Mutating a nanobody against RecX

The target is regulatory protein RecX from an unclassified Zixibacteria bacterium: MPASLVITKITPQKNNLHRKSVFINGKFAFGADEVLVQEFHLEEDKRLSPKELKQILWSADREKLKEKAYRYLAIRPRSEKELRQKLRLKGAGAKLIEDVVGDLKDKGLIDDQKFAASWAESRMANKPMGKFLLKRELLQKGIQKETIERVVRDKYAEADEVELARNLLRRKARMYKNPEDVKIKKRMADFLLRRGFSYEVVRQAIKGIEELAE

The starting nanobody, numbered sequentially along its chain: DVQLVESGGGLVQPGGSLRLSCAASGRTISNSAMGWFRQAPGKEREFVVAIYAIGLILDAVSLEGRFTISRDNAKNTVYLQINSLRPEDTAVYYCASGRGELFYTNQFARNFDYWGQGTLVTVSS

Structure prediction before any mutation:
């Protein structure tokens, strides 16, 4: 038979005046925000069914998880995948994460299309790269392939990828005394490949390397 | 020093039953959340059922009531009764202990801070 569940005490939490500690059958049961206490009419001597308690716990966990999600988003925009991972690390169950993430998507607080465009803009402004690296970064953030292709196409429609690579080589060539040296050219090629440029772009950028040293 | 020792695992036939035990020391189970988890080969650890200090029991809906938790506070021991065993129930079963605070996060093991070594249940196919 299910045990009788009676709220026996509700006390303020010392470190957060908006939260209460709720005691059931003489033992600490859960913490709840004042809003939730009012929503469910929690008070001393109130009897709860197990179903009612499960609904209250769901709402309490949901509220706490939403607060954490808002704090993550207040620091910077995040992809859906990144946010799901952070919430999972906080111990939230998959069903609760799905509910909270869905709500945030509906409110426009996470939007992978906007995130991908913003990520690409910021990365290219701060540390220009070739298409392959940008695609790989967006893939790691969990962005869908169609969105990745569109964002990369749009971003590189305004930029000459060969000229981007050459600008990076101009900075790198200043660090080397003899840019015509075969070993130095190989290092520059390897550098551009690591920065996400295709083999074709690397070949074109390295042509006339002595002119870049000027 | 909290220790949880599971026992009662073994080889069983489909449709059979088992009762697993978890003897606790260093922590009073009547003031704790006590739970059972399982891990099948190649899968993540999965929540089965928990009993909380207030007497509330939370179980995994997908297991359809075939798994029943009970406790004996005098022996500081929790039990898992598994009925109508199926080959897909083959797994290592873990006893876990957490603080008495309730959470609706039965999907993640991170709310439990002490774990037993596990006991293997094999259901022949």
């Amino acid at each position: 038979m299910p045990a009788s569940l009676v709220i026996t005490k509700i006390t303020p939490q010392k470190n957060n005046l908006h939260r209460k500690s709720v005691f059931i059958n003489g033992k600490f049961a859960f913490g709840a925000d004042e809003v939730l206490v009012q929503e469910f009419h929690l008070e001393e001597d109130k009897r709860l069914s197990p179903k009612e308690l499960k609904q209250i716990l769901w709402s309490a966990d949901r509220e706490k998880l939403k607060e954490k999600a808002y704090r993550y988003l207040a620091i910077r925009p995040r992809s859906e995948k990144e946010l799901r991972q952070k919430l999972r690390l906080k111990g939230a169950g998959a069903k609760l994460i799905e509910d909270v993430v869905g709500d945030l998507k509906d409110k426009g607080l996470i939007d992978d299309q906007k995130f991908a465009a913003s990520w690409a803009e910021s990365r290219m402004a701060n540390k220009p790269m070739g298409k392959f690296l940008l695609k790989r970064e967006l893939l790691q953030k969990g962005i869908q392939k169609e969105t990745i292709e569109r964002v990369v196409r749009d971003k590189y429609a305004e930029a000459d990828e060969v000229e981007l690579a050459r600008n990076l080589l101009r900075r790198k060539a200043r660090m080397y005394k003899n840019p015509e040296d075969v070993k130095i050219k190989k290092r520059m090629a390897d550098f551009l490949l690591r920065r996400g440029f295709s083999y074709e772009v690397v070949r074109q950028a390295i042509k006339g390397i002595e002119e870049l040293a000027e | 020093d909290v220790q949880l020792v599971e026992s009662g695992g073994g080889l069983v036939q489909p449709g059979g039953s088992l009762r697993l035990s978890c003897a606790a020391s260093g922590r009073t189970i009547s003031n704790s959340a006590m739970g059972w988890f399982r891990q099948a080969p190649g899968k993540e650890r999965e929540f089965v059922v928990a009993i909380y200090a207030i007497g509330l029991i939370l179980d995994a809906v997908s297991l359809e009531g075939r798994f029943t938790i009970s406790r004996d506070n005098a022996k500081n021991t929790v039990y898992l009764q598994i009925n109508s065993l199926r080959p897909e129930d083959t797994a290592v079963y873990y006893c876990a202990s957490g603080r008495g605070e309730l959470f609706y996060t039965n999907q993640f093991a991170r709310n439990f801070d002490y774990w037993g070594q596990g006991t293997l249940v094999t259901v022949s196919s």

All structures and binding effects here come from computation, with no experimental measurement.

Round 1 tries Tyr104Asn in the binder's CDR3. The tyrosine lies against target Lys54, Leu57 and Trp58, and its backbone hydrogen-bonds to Asp61. Predicted affinity is lower, and no reliable binding arrangement emerges. Asparagine is probably too small and polar to cover this greasy stretch of helix.

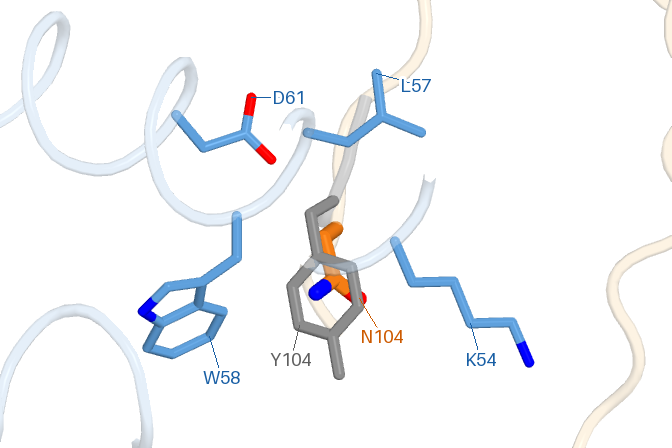
Tyr104Asn beside target Lys54, Leu57, Trp58 and Asp61, with the old side chain gray, the new one orange and target residues blue. These views use one predicted model apiece and draw its polar contacts as dashes; the discussion ignores those that don't recur across predictions.

Round 2 is Gly100Trp/Leu102Ile, both in CDR3. Gly100 grazes target Phe28 and Ala29, while Leu102 pairs its backbone with Ala29 and nestles against Leu53 and Leu57. The variant ranks lower, with its placement uncertain. Either tryptophan's bulk or isoleucine's branching near the backbone could disturb the loop.

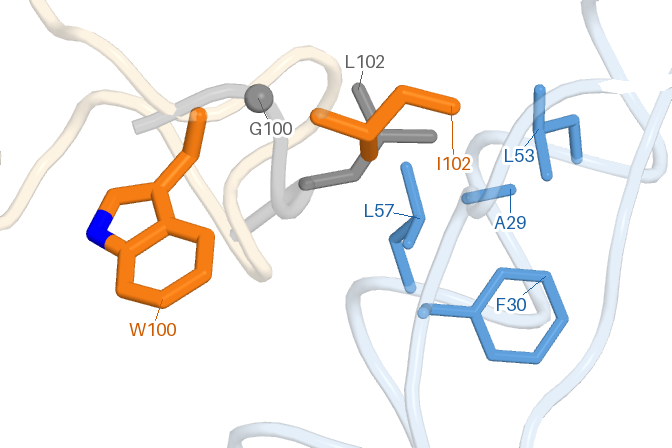
Gly100Trp/Leu102Ile near target Ala29, Phe30, Leu53 and Leu57.

Round 3 replaces the same two residues with Gly100Gln/Leu102Met. This is a predicted gain and becomes the working design. Met102 keeps the backbone bond and both leucine contacts, while Gln100 only brushes target Lys27 and Phe28. Flexible, unbranched side chains may fit more easily, though neither mutation can be credited alone.

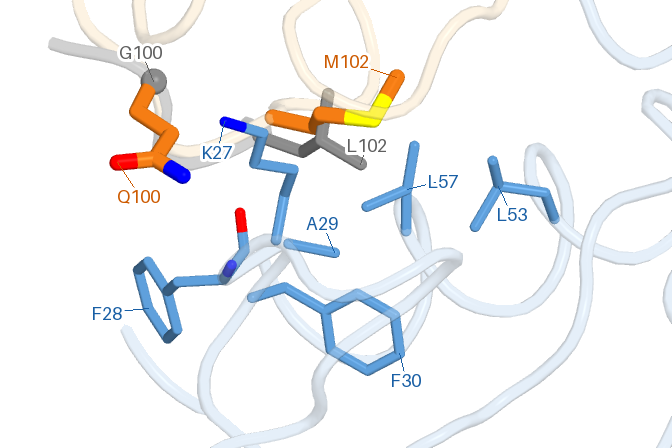
Gly100Gln/Leu102Met near target Lys27, Phe28, Ala29, Leu53 and Leu57.

Round 4 brings Phe103Leu/Thr105Gln to CDR3. Phe103 rests on target Asp61, and Thr105 currently has no lasting contact. The modelled interface deteriorates and has no dependable geometry, so the contacts cannot say why.

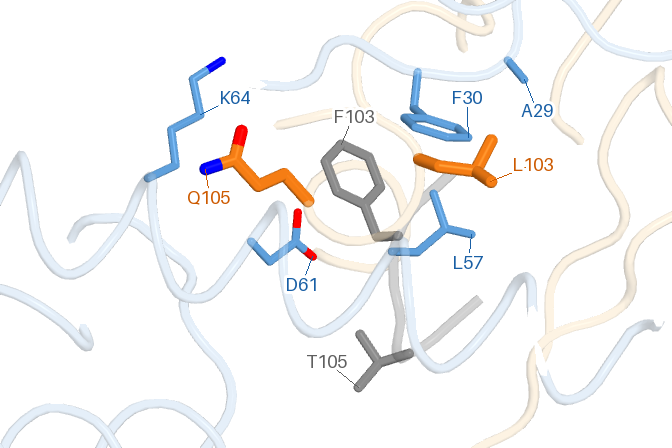
Phe103Leu/Thr105Gln near target Phe30, Leu57, Asp61 and Lys64.

Round 5 tests Tyr52Leu/Phe108Leu, replacing aromatics in CDR2 and CDR3 that make no consistent target contact. The variant is predicted to bind more tightly, and both mutations stay. Leu52 just reaches target Leu57, and Leu108 skims the Gly91 to Gly93 loop. The nanobody shifts, bringing its Leu56 onto target Lys54 and Leu53 and breaking Met102's backbone bond. The benefit may lie in this reseating, since the new leucines touch so little.

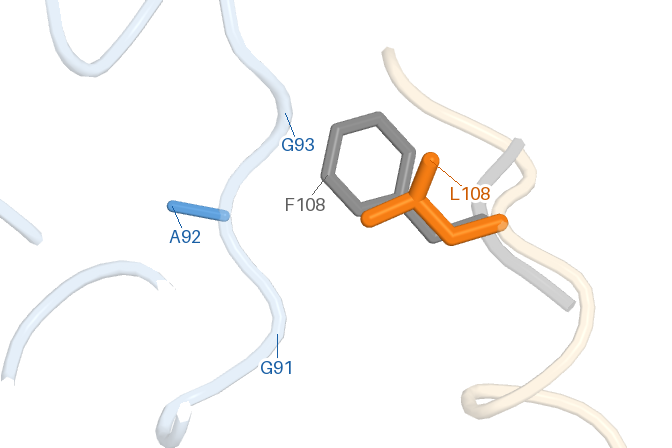
Phe108Leu beside target Gly91, Ala92 and Gly93, with the old binder overlaid on the new pose.

Round 6 is Leu52Phe/Arg110Lys. Leu52 has its light contact with target Leu57, and Arg110 in CDR3 hydrogen-bonds to the backbone of target Arg88. The result is a predicted loss. Phe52 finds no stable partner, and Lys110 bonds to the target's Leu89 backbone instead. The binder moves and its Ile54 loses hold of target Asn25 and Ala29, which may be the cost.

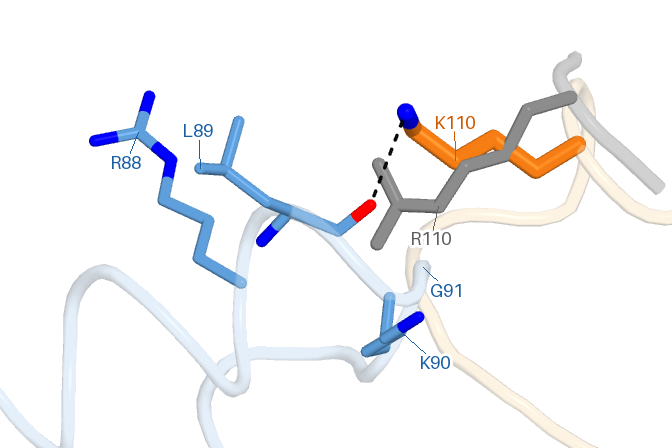
Arg110Lys near target Arg88, Leu89, Lys90 and Gly91, with the old binder overlaid on the new pose.

Round 7 tries Tyr104Ile/Leu108Ser. Tyr104 now hydrogen-bonds to the target's Ala29 backbone and touches Phe30, Leu57 and Asp61, while Leu108 skims the glycine loop. Predicted affinity is about unchanged, so the working design stands. Ile104 retains Leu57 and the backbone bond to Asp61, and Ser108 sits much as leucine did. The tyrosine ring appears dispensable if something hydrophobic replaces it.

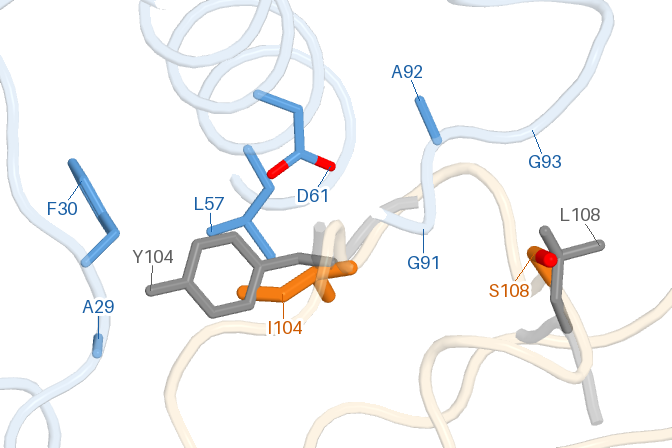
Tyr104Ile/Leu108Ser near target Ala29, Phe30, Leu57, Asp61 and Gly91 to Gly93.

Round 8 pairs Leu56Ile/Tyr104Phe. Leu56 in CDR2 sits against target Pro50, Leu53 and Lys54, and Tyr104 is placed as before. The variant ranks far lower and cannot be positioned with confidence. Losing the hydroxyl could matter, but isoleucine lacked it too, so suspicion leans toward the altered branching at 56.

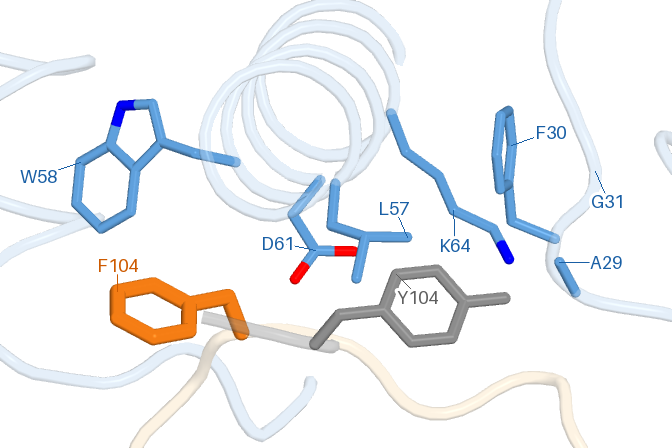
Tyr104Phe near target Ala29, Phe30, Leu57, Trp58 and Asp61.

Round 9 is Tyr104Met/Thr105Gln. Alongside the tyrosine's contacts, Thr105 now touches target Leu57 and Trp58 and hydrogen-bonds to Asp61. The modelled interface improves, and the pair is carried forward. In a shifted pose, Met104 covers target Lys54, Leu57 and Trp58. Gln105 bonds to both Asp61 and the Gly93 backbone while touching Ala92 and Leu96, and binder Met102 reaches target Asp61 and Leu65. Glutamine's longer reach plausibly links helix and loop, though the two mutations share the credit.

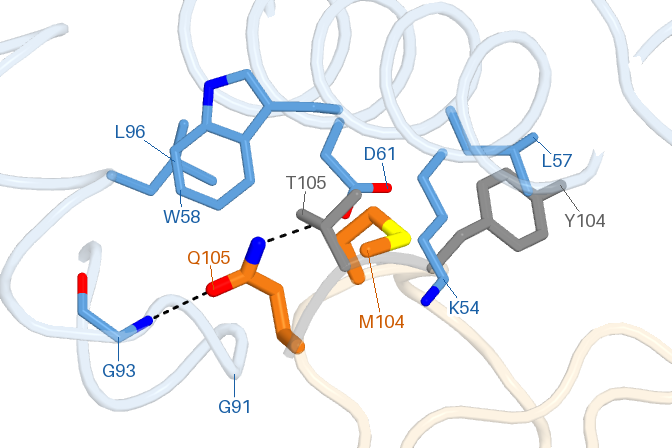
Tyr104Met/Thr105Gln among target Lys54, Leu57, Trp58, Asp61, Gly93 and Leu96.

Round 10 tests Ile54Tyr/Asn111Glu. Ile54 in CDR2 contacts target Ala29 and Leu53, and Asn111 in CDR3 hydrogen-bonds to the Gly91 backbone. This design is predicted to bind more weakly. The pose moves and Tyr54 adds contacts with target Ile24, Asn25 and Lys27, but Glu111 loses the Gly91 bond. Glutamate cannot donate a hydrogen bond as asparagine does, which may outweigh the added packing.

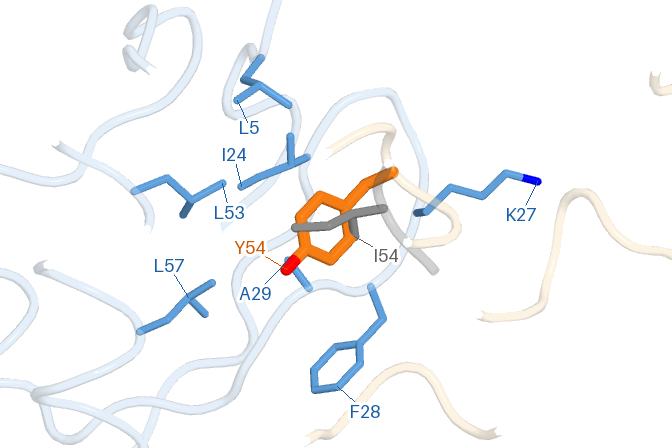
Ile54Tyr near target Ile24, Lys27, Ala29 and Leu53.

Round 11 makes Phe103Leu alone. The phenylalanine lies against target Phe30, Leu57 and Asp61, with a backbone bond to Asp61. Predicted affinity is higher, and leucine joins the working design. It keeps that bond and touches Ala29 and Leu57, while binder Asn31 and Ile54 regain hydrogen bonds to target Lys27 and Asn25. The smaller side chain may let the binder settle against the strand. Both mutations from round 4 are now in place, so their effect seems to depend on the surrounding residues.

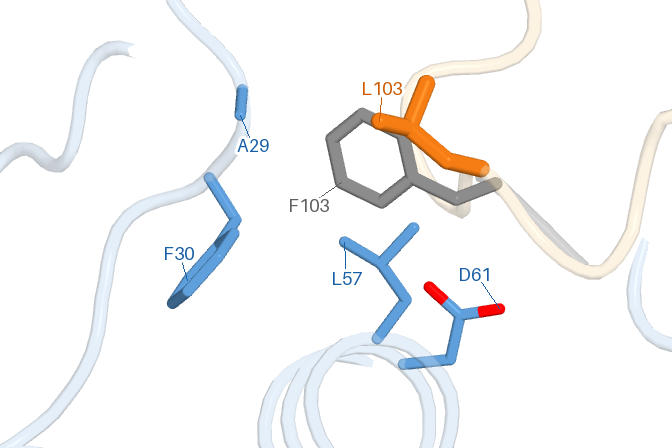
Phe103Leu beside target Ala29, Phe30, Leu57 and Asp61.

Round 12 puts Leu58Arg/Asp59Glu into CDR2. Leu58 leans on target Lys54, which Asp59 only grazes. The predicted loss is large, and no convincing complex forms. Arginine would replace a hydrophobic contact with a positive charge beside lysine, a likely problem, though Glu59 may contribute.

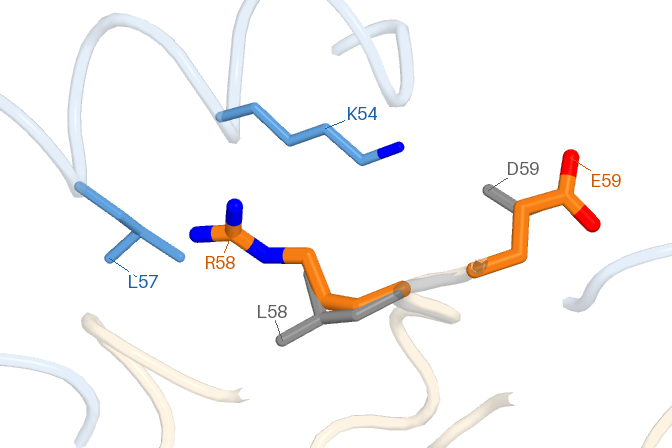
Leu58Arg/Asp59Glu near target Lys54 and Leu57, with the variant overlaid on the earlier design's pose.

Round 13 is Gln105Tyr, replacing the residue that bridges target Asp61 and Gly93. The modelled interface deteriorates sharply. Tyr105 makes only glancing contact with either, and the binder shifts. A rigid ring apparently cannot reproduce the amide's hydrogen bonds in this space.

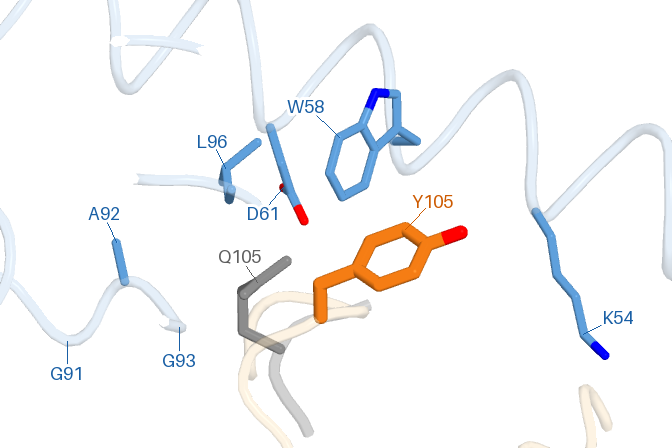
Gln105Tyr near target Asp61, Ala92, Gly93 and Leu96.

Round 14 tries Gln100Asp/Met102Arg. By now Gln100 hydrogen-bonds to the target's Lys90 backbone, and Met102 fits among Asp61, Lys64, Leu65 and Ala92. Predicted affinity is much lower. Neither replacement holds a target contact. Aspartate is shorter and cannot donate that bond, and arginine brings charge to a partly hydrophobic site beside a lysine, so either could be responsible.

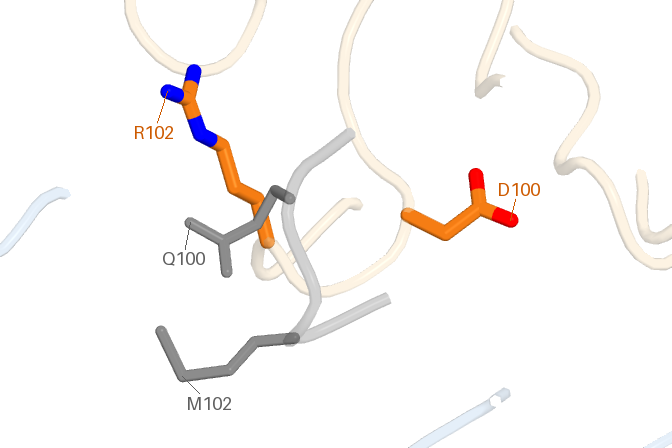
Gln100Asp/Met102Arg, with the old binder overlaid on the new pose and no target residue near enough to draw.

Round 15 tests Leu56Val, where the leucine touches target Leu5, Pro50, Leu53 and Lys54. The variant is predicted to bind far more weakly. Valine keeps only Leu53 and Lys54, and hydrogen bonds to target Asn25 and Lys90 disappear elsewhere. Together with round 8, this suggests that the site needs leucine's reach and shape.

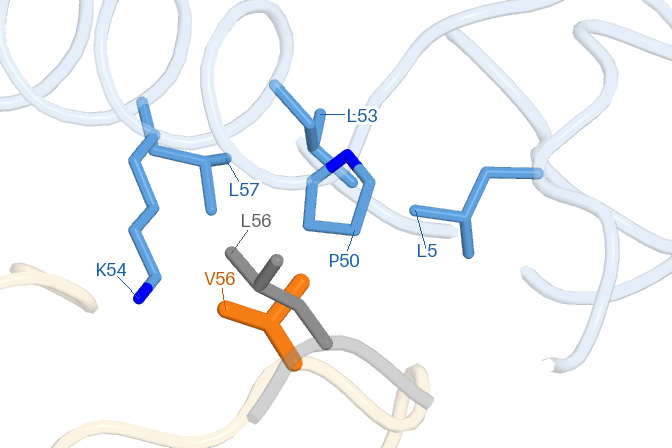
Leu56Val among target Leu5, Pro50, Leu53 and Lys54.

Round 16 is Met104Leu, at the residue covering target Lys54, Leu57 and Trp58. It ranks about level, so methionine stays. Leucine makes the same contacts, including the backbone bond to Asp61, suggesting that either aliphatic side chain suits this surface.

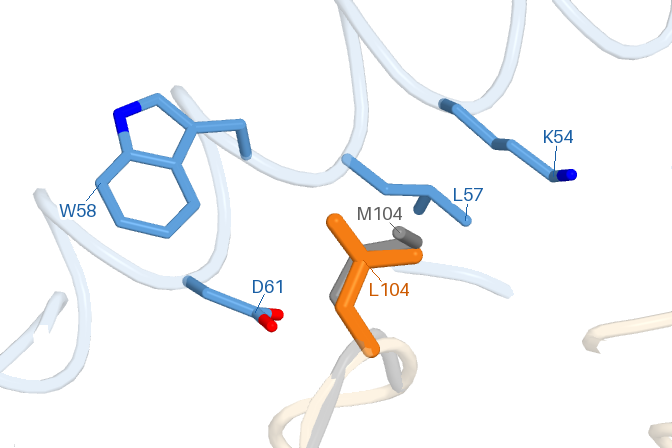
Met104Leu beside target Lys54, Leu57, Trp58 and Asp61.

The best design is the one from round 11, carrying Tyr52Leu/Gly100Gln/Leu102Met/Phe103Leu/Tyr104Met/Thr105Gln/Phe108Leu. It ranks far higher than the start and has a confidently modelled interface: DVQLVESGGGLVQPGGSLRLSCAASGRTISNSAMGWFRQAPGKEREFVVAILAIGLILDAVSLEGRFTISRDNAKNTVYLQINSLRPEDTAVYYCASGRQEMLMQNQLARNFDYWGQGTLVTVSS

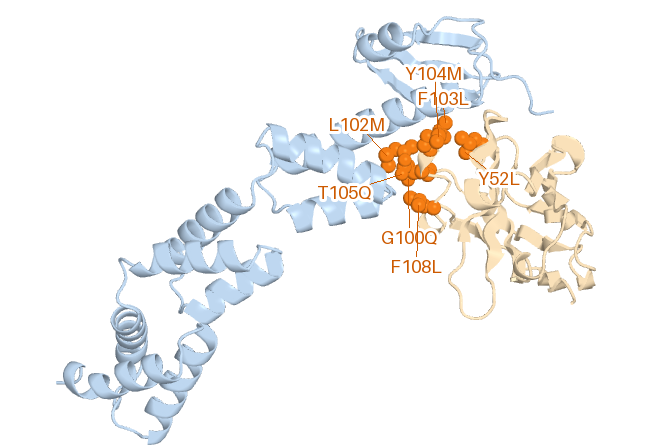
The whole final complex, target pale blue and binder pale orange, with side chains that differ from the start as orange spheres.

The predictions favor a binder that lays aliphatic side chains along the target helix from Pro50 to Leu65. That means leucine at binder positions 56, 58 and 103, methionine at 102, and methionine or leucine at 104, with the backbone at 103 and 104 bonding to target Asp61.

Around this core, they favor hydrogen-bond donors facing the target's backbone: Gln100 to Lys90, Arg110 to Ala92, Asn111 to Gly91, and Gln105 to Gly93 as well as to the Asp61 side chain. Binder Glu101 forms a salt bridge with target Lys64, while binder Ser30, Asn31 and Ile54 hold the target's Ile24 to Ala29 region.

The clearest things to avoid are valine at 56, asparagine at 104 and tyrosine at 105. Isoleucine at 56 and new charges at 58, 100, 102 or 111 also look unfavorable, though each was tested only alongside another mutation.